Minibinder mutations against a Paenibacillus DinB-like protein

The target is a DinB-like domain-containing protein from Paenibacillus.

Target sequence: MNVDKTINEYEQFCKWTATLHRLSDIDWHSQVKEGKASIAEIIAHLRNWDLHLINVVIPSIKKGEGMVFPDFDSFNTKAYGYAKSGISKDQLLQEFSSDRMRLINILREMKTEDVLLEVTANGARDCPNTGTPYSLLYIIHEFSEHDEHHKKQILNFLT

Starting binder sequence: QKLSEEALKEAIKRFEKMAELLKSGKATKFSADGDDDDFDDDELFFAWLFFFTVLEQLAKKAQ

Predicted structure:
């Protein structure tokens, strides 16, 4: 994994989400497939994970500690609630872009050794499915692939 | 936070099903073949990426 390439890919997702301002409110609140999240809920949960990285994970790494992740289902449920709170499409998209760019600026200001540092995730050292040691950069890489998965879901719904 | 014994048994079964699908190649980190309605996309992703963390979260719900 290249640090600059990984950060750049994570940033570039925002250029695509900016195009979603064109969506109707009906499409914005539509499930991408029966029983799945709406486009609004997808954007809201991606934003909340960025905020978790900003507010919790990165500060812990800077203190020389491991990464802490909450209960994943409960965390996402809160984001889905925010998407249904009456917040407008344009406001949520702007918040997502602003928060993502704040995270990107933080990552670019961090020392390369801290971004690459092997750290635990809730005490676990490696992803058992890849054998990869956890690091902030590895999390950003996997979250970027998660972003691309959701982009495909949204584009499939829209076409 | 704590689950009833029945709810915990169901959560464990669900986790075991995800783990077997991932091990057998019948699921990727984003989808399960023939079982799309059984698991949310994020469930598979987080169980794939953070397997032991998800297991620990289930253990805490048993207490």
């Amino acid at each position: 994994m290249n640090v600059d390439k990984t950060i750049n890919e994570y940033e570039q997702f925002c250029k695509w989400t900016a195009t979603l301002h064109r969506l109707s409110d009906i499409d914005w609140h539509s499930q991408v497939k029966e029983g799945k999240a709406s486009i609004a809920e997808i954007i809201a949960h991606l934003r909340n994970w960025d905020l978790h990285l900003i507010n919790v994970v990165i500060p812990s790494i800077k203190k020389g500690e491991g990464m802490v992740f909450p209960d994943f289902d409960s965390f996402n449920t809160k984001a889905y609630g925010y998407a249904k709170s009456g917040i407008s499409k344009d406001q949520l998209l702007q918040e997502f872009s602003s928060d993502r760019m704040r995270l990107i600026n933080i990552l670019r200001e961090m020392k390369t050794e801290d971004v690459l540092l092997e750290v635990t995730a809730n005490g676990a050292r490696d992803c058992p499915n890849t054998g990869t040691p956890y690091s902030l950069l590895y999390i950003i890489h996997e979250f970027s692939e998660h972003d691309e998965h959701h982009k495909k879901q949204i584009l499939n719904f829209l076409t | 936070q704590k689950l009833s014994e029945e709810a915990l048994k169901e959560a464990i079964k669900r986790f075991e099903k995800m783990a077997e699908l991932l091990k057998s190649g019948k699921a990727t980190k984003f989808s399960a073949d023939g079982d799309d309605d059984d698991f949310d996309d994020d469930e598979l992703f987080f169980a794939w990426l953070f397997f032991f963390t998800v297991l620990e979260q289930l253990a805490k719900k048993a207490q």

Every structure and outcome here is a computed prediction, and none is a measurement.

Q: Are the binder mutations Phe30 to Ile, Asp36 to Tyr, Asp42 to Asn and Phe50 to Leu predicted to harm or help the complex?

A: To harm it greatly, so the starting design remains the incumbent, the best so far. No reliable binding arrangement emerges. In the incumbent, Asp42 hydrogen-bonds to target His45, Asn76, His146 and His150, Phe30 lies against target Glu145, His146 and His149, and Phe50 fills a hydrophobic patch around target Phe69. Lost charge or aromatic surface could each be responsible.

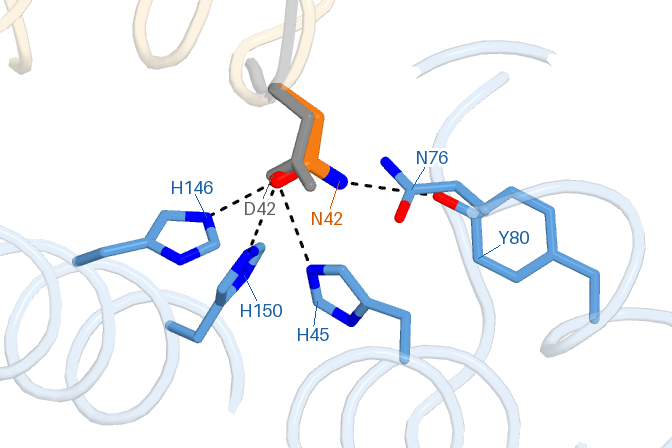
Asp42 to Asn near target His45, Asn76, His146 and His150, with the old side chain gray, the new one orange and target residues blue. The close-ups each come from a single predicted structure, whose polar contacts are dashed; some don't hold up in repeat predictions, and the text doesn't count them.

Q: Does Phe45 to Tyr, in the binder's second helix, damage the modelled interface?

A: Yes, predicted binding suffers, and the incumbent stays. Phe45 rests on target Glu142, Phe143 and His146. Tyrosine adds a hydrogen bond to the Glu142 backbone but loses Phe143, and binder Lys61 loses its salt bridge to target Asp71. The hydroxyl seems to fit this pocket poorly.

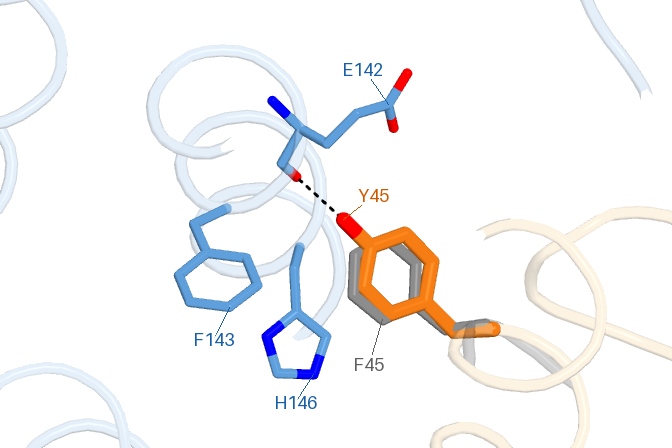
Phe45 to Tyr beside target Glu142, Phe143 and His146.

Q: Is Lys29 to Pro, in a binder loop, expected to be a help, a hindrance or neither?

A: A hindrance, so it is dropped. Lysine forms salt bridges with target Glu142 and Glu145, whereas proline makes no lasting contact. This acidic patch probably needs a positive partner.

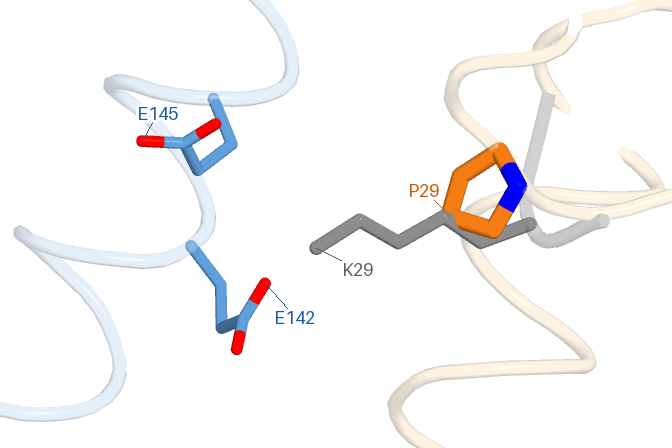
Lys29 to Pro near target Glu142 and Glu145.

Q: Is the mutant with Leu22 to Phe, Asp42 to Glu, Phe46 to Trp and Thr53 to Gln predicted to bind worse?

A: No, better, and it becomes the incumbent. Glu42 keeps the aspartate's hydrogen bonds and also leans on target His146. Trp46 sets a larger ring against the same target aromatics, Trp49, Phe72 and Phe143. Gln53 keeps target Asn122 but loses Phe72 and Ala121, while Phe22 grazes target Asn129. A fuller fit may help, though no single mutation can be credited.

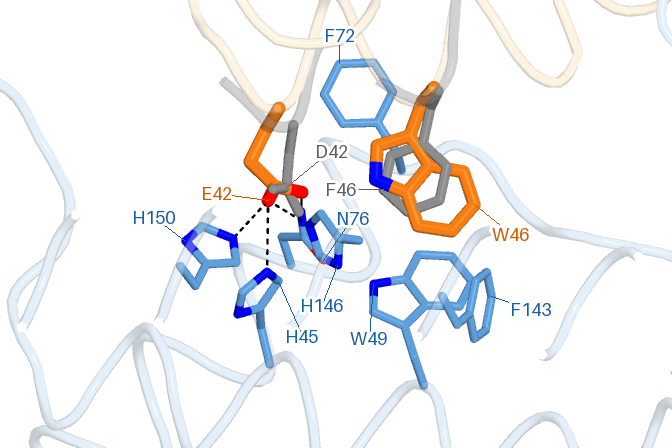
Asp42 to Glu and Phe46 to Trp among target His45, Trp49, Phe72, Phe143 and His146.

Q: Is predicted binding preserved, improved or reduced following Trp48 to Leu, in the binder's second helix?

A: Sharply reduced, so Trp48 stays. It covers target Asn129, Thr130 and Glu142, with a backbone hydrogen bond to Asn129. Leucine keeps only the packing against Asn129, and binder Lys29 and Phe30 lose contacts too. The broad ring may brace this whole side of the interface.

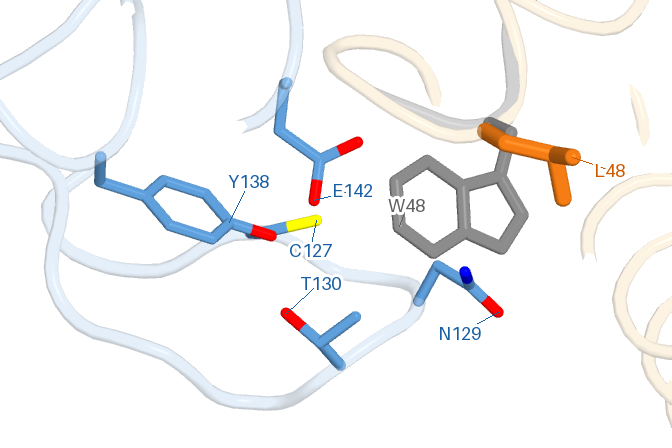
Trp48 to Leu beside target Asn129, Thr130 and Glu142.

Q: Which is predicted to bind more tightly, the Thr28 to Asp mutant or the incumbent?

A: Neither; they look equivalent, and the incumbent stays. Neither side chain at this binder loop position holds onto the target, which may be why the added charge is tolerated.

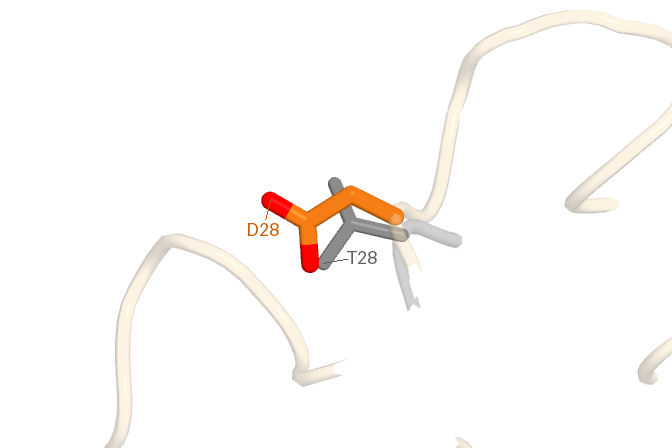
Thr28 to Asp, with no target residue close enough to draw.

Q: Are Gln1 to Asn, Glu42 to Arg and Leu49 to Asn harmful or helpful to the modelled complex?

A: Very harmful, and all are discarded. The mutant has no dependable placement. Arginine puts a long positive side chain where an acid accepted hydrogen bonds from the target's histidines. Asparagine removes the hydrophobic surface that binder Leu49 lays against target Tyr138 and Glu142. Both are likelier causes than the change at Gln1, which had no stable contact.

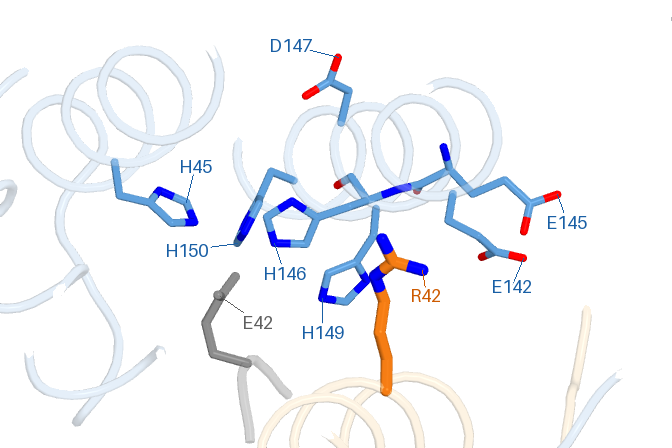
Glu42 to Arg overlaid on the incumbent's pose, near target His45, His146 and His150.

Q: Does Phe45 to Leu damage the predicted interface?

A: Yes, binding likely suffers, so Phe45 stays. Leucine retains target His146 but loses Glu142 and Phe143, and binder Leu49 slips off target Tyr138. Together with the tyrosine result, this suggests that the pocket favors phenylalanine's particular shape.

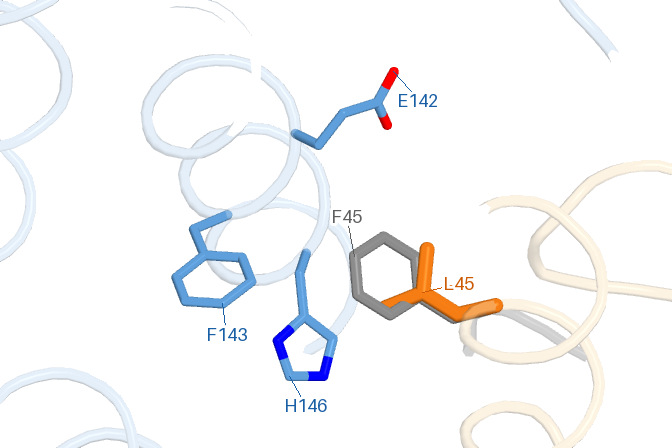
Phe45 to Leu beside target Glu142, Phe143 and His146.

Q: What is the computed verdict on Asp35 to Lys: a help, a hindrance or neither?

A: Neither, really, and it is not kept. This binder loop position has no persistent target contact with either charge.

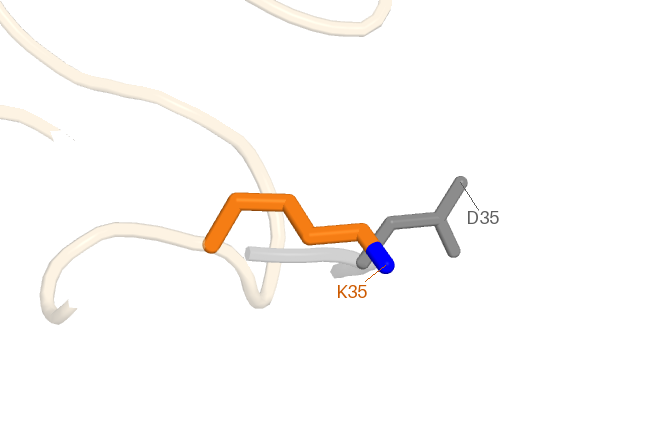
Asp35 to Lys, with the old binder overlaid on the new pose and no target residue close enough to draw.

Q: Is the mutant with Asp33 to Glu, Phe52 to Asn and Ala59 to Arg expected to bind worse?

A: No, better, and it takes over as incumbent. Asn52 sits against target Pro128 as phenylalanine did, so a ring appears unnecessary there. Binder positions 33 and 59 stay clear of the target. The contacts do not explain the gain.

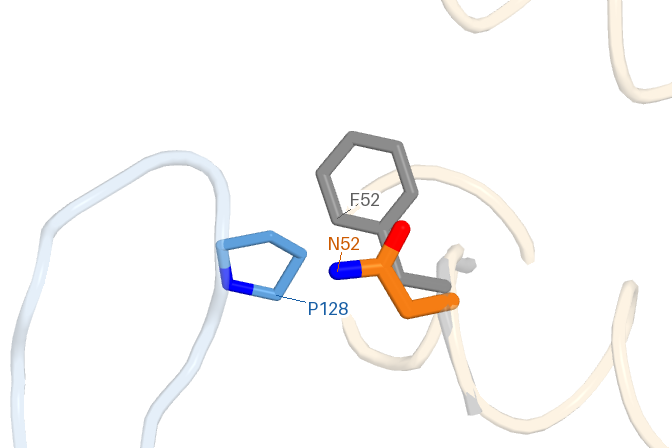
Phe52 to Asn beside target Pro128.

Q: Is modelled binding preserved, improved or reduced following Lys29 to Tyr?

A: Greatly reduced, so Lys29 stays. Tyrosine touches and hydrogen-bonds to target Glu145, but the salt bridges to Glu142 and Glu145 disappear. As with proline, the missing positive charge is a likely cause.

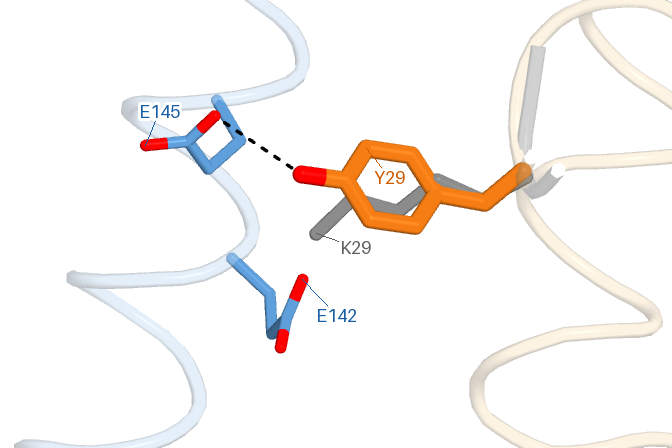
Lys29 to Tyr beside target Glu142 and Glu145.

Q: Which is predicted to bind more tightly, the Phe51 to Val mutant or the incumbent?

A: The mutant, which becomes the incumbent. Phe51, in the binder's second helix, presses on target Pro128, whereas valine only brushes Pro128 and Asn129. Binder Trp46 gains target Phe69, while binder Glu42 and Phe50 lose target Asn76 and Ala121 respectively. Less bulk may let the helix settle differently, though these mixed changes give no clear explanation.

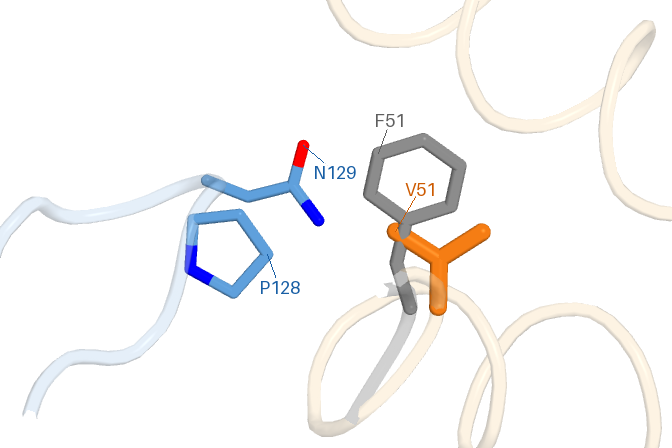
Phe51 to Val near target Pro128 and Asn129.

Q: Are Glu42 to Asp, Leu49 to Val, Phe50 to Gln and Gln53 to Asp predicted to be harmful or helpful?

A: Severely harmful, and the incumbent stands. No convincing complex forms. Asp42 was tolerated in the starting design, so suspicion leans toward the others. Val49 offers less reach toward target Tyr138, Gln50 is polar where phenylalanine met target Phe69, Tyr134 and Ile139, and Asp53 may fall short of glutamine's hydrogen bonds to target Ala121 and Tyr134.

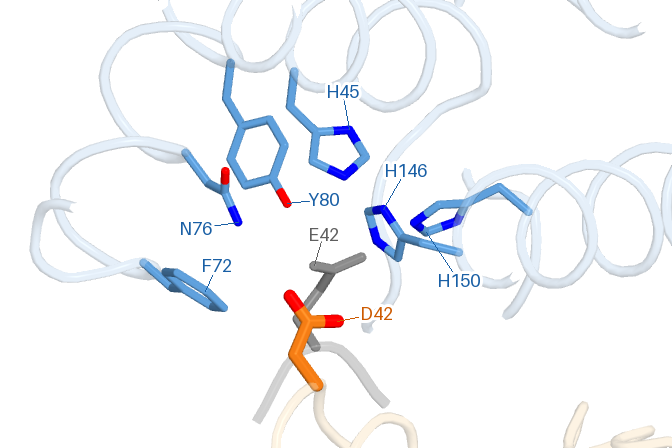
Glu42 to Asp near target His45, Asn76, His146 and His150.

Q: Do Lys2 to Pro, Asp36 to Gly and Val54 to Ile damage the modelled interface?

A: No, they likely benefit binding, and this mutant is the new incumbent. None of these binder positions keeps a target contact before or after. However, binder Glu42 regains its hydrogen bond to target Asn76, and binder Phe50 again meets target Ala121. An indirect effect through the binder's shape is plausible.

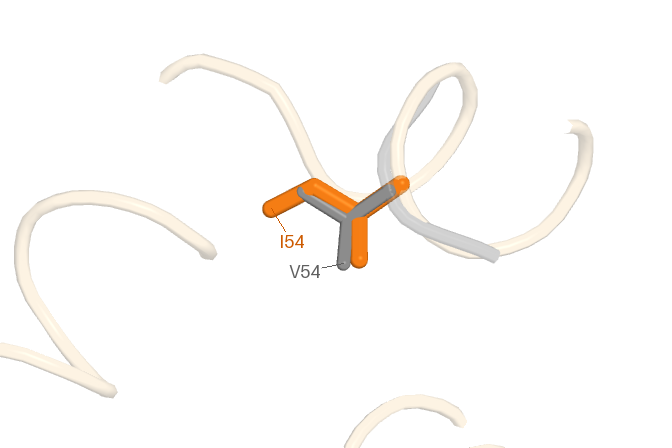
Val54 to Ile, with no target residue close enough to draw.

Q: Is Ser4 to Thr expected to be a help, a hindrance or neither?

A: Neither, so Ser4 stays. The mutation adds a methyl group near the binder's amino terminus, where neither residue engages the target.

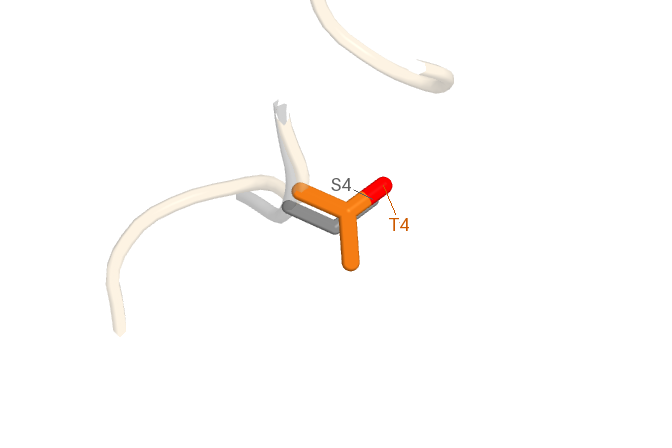
Ser4 to Thr, with no target residue close enough to draw.

Q: Is the mutant with Met18 to Ile, Ala19 to Lys and Thr28 to Asp predicted to bind worse?

A: No, about equally, and the incumbent stays. These positions, in the binder's first helix and the following loop, make no lasting target contact. Elsewhere, binder Glu42 gains target Phe72, while binder Asn52 and Gln53 lose target Pro128 and Tyr134 respectively, with little apparent net effect.

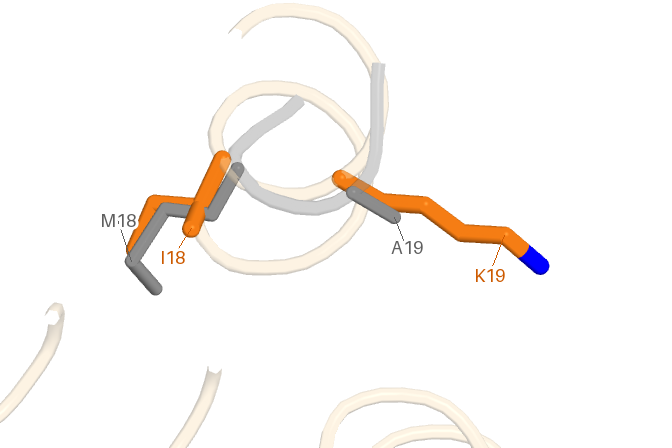
Met18 to Ile and Ala19 to Lys, with no target residue close enough to draw.

Q: Is predicted binding preserved, improved or reduced following Glu42 to Asp, Trp48 to Leu and Leu49 to Tyr?

A: Heavily reduced, and none is kept. The model finds no trustworthy placement. Losing tryptophan's cover of target Asn129 and Thr130 may be enough, since Trp48 to Leu was costly alone. Tyr49 may also crowd target Tyr134 and Glu142.

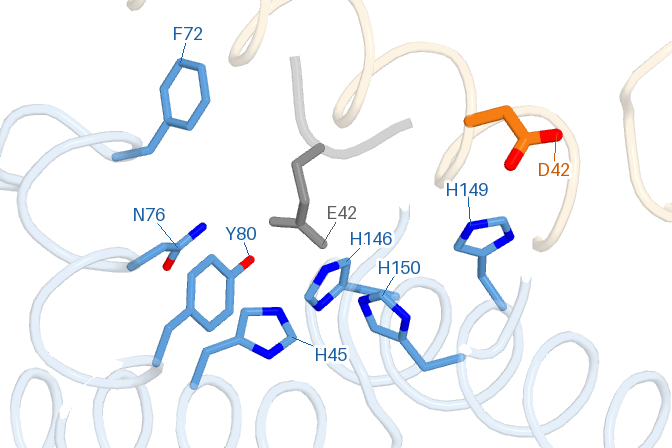
Glu42 to Asp overlaid on the incumbent's pose, near target His45, Asn76, His146 and His150.

Q: Which is expected to bind more tightly, the incumbent or the mutant with Phe22 to Val, Glu42 to Ala and Phe45 to Glu?

A: The incumbent, by far, so it stays. The mutant's position on the target is uncertain. Ala42 has no side-chain group to hydrogen-bond with the target's histidines, Glu45 on the binder would face like-charged target Glu142, and Val22 may not reach target Asn129. Any of these could contribute.

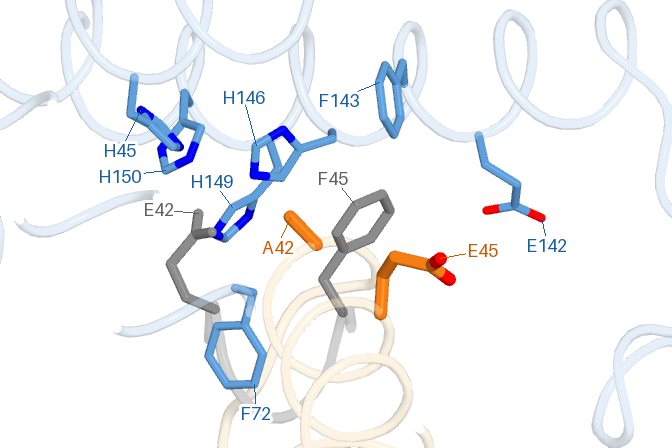
Glu42 to Ala and Phe45 to Glu overlaid on the incumbent's pose, near target His45, Glu142, Phe143 and His146.

Q: Are Phe45 to Asn, Ala47 to Gly and Trp48 to Tyr harmful or helpful to the modelled complex?

A: Very harmful, and the incumbent holds. The binder shifts on the target. Asn45 leaves target Phe143 and His146 and only skims nearby residues, Tyr48 trades target Asn129 and Thr130 for Pro128, and Gly47 loses a faint touch on target Asn129. Replacing both aromatic anchors probably unseats the helix, which glycine may also loosen.

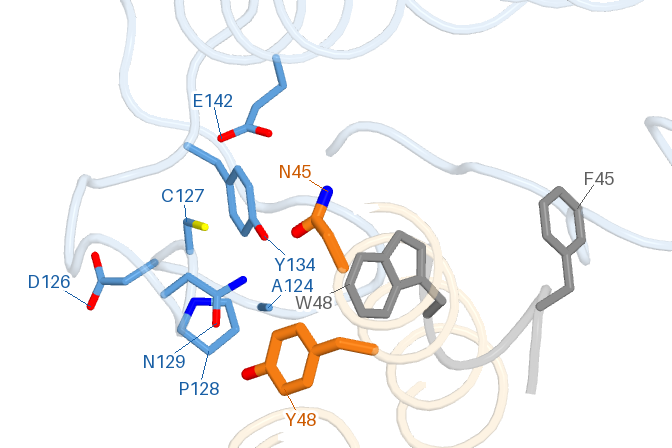
Phe45 to Asn and Trp48 to Tyr near target Pro128, Asn129, Tyr134 and Glu142, with the old binder overlaid on the new pose.

The overall best design is the incumbent established by Lys2 to Pro, Asp36 to Gly and Val54 to Ile. It also carries Leu22 to Phe, Asp33 to Glu, Asp42 to Glu, Phe46 to Trp, Phe51 to Val, Phe52 to Asn, Thr53 to Gln and Ala59 to Arg. It is predicted to bind far better than the start, with a confidently modelled interface.

Final binder sequence: QPLSEEALKEAIKRFEKMAELFKSGKATKFSAEGDGDDFDDEELFWAWLFVNQILEQLRKKAQ

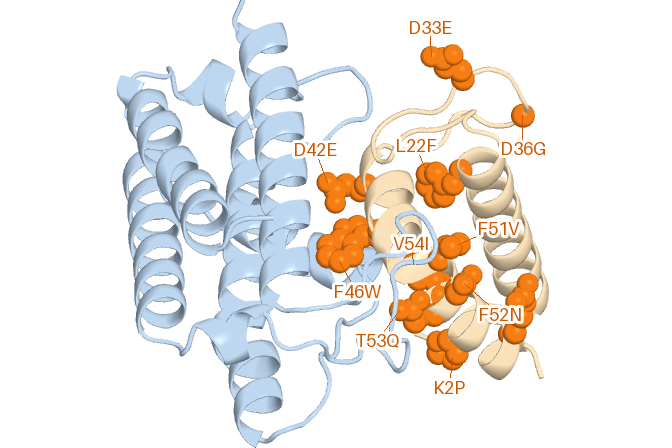
The final complex, with the target pale blue, the binder pale orange and side chains that differ from the start as orange spheres.

The predictions favor a binder whose second helix and preceding loop carry the interface. Single mutations give the firmest lessons: positive Lys29 for target Glu142 and Glu145, Phe45 against target Phe143 and His146, broad Trp48 over target Asn129 and Thr130, and valine rather than phenylalanine at binder position 51.

With less direct support, they favor an acid at binder position 42 for target His45, His146 and His150, aromatics at 30, 46 and 50, leucine at 49 and glutamine at 53. Binder Asp40 and Asp41 pair with target Lys36 but are untested. Binder positions 4, 18, 19, 28 and 35 tolerate the substitutions tried. The changes to avoid, by these predictions, are removing the charge at 29 or 42, shrinking the rings at 45 or 48, and adding polar groups at 45, 49 or 50.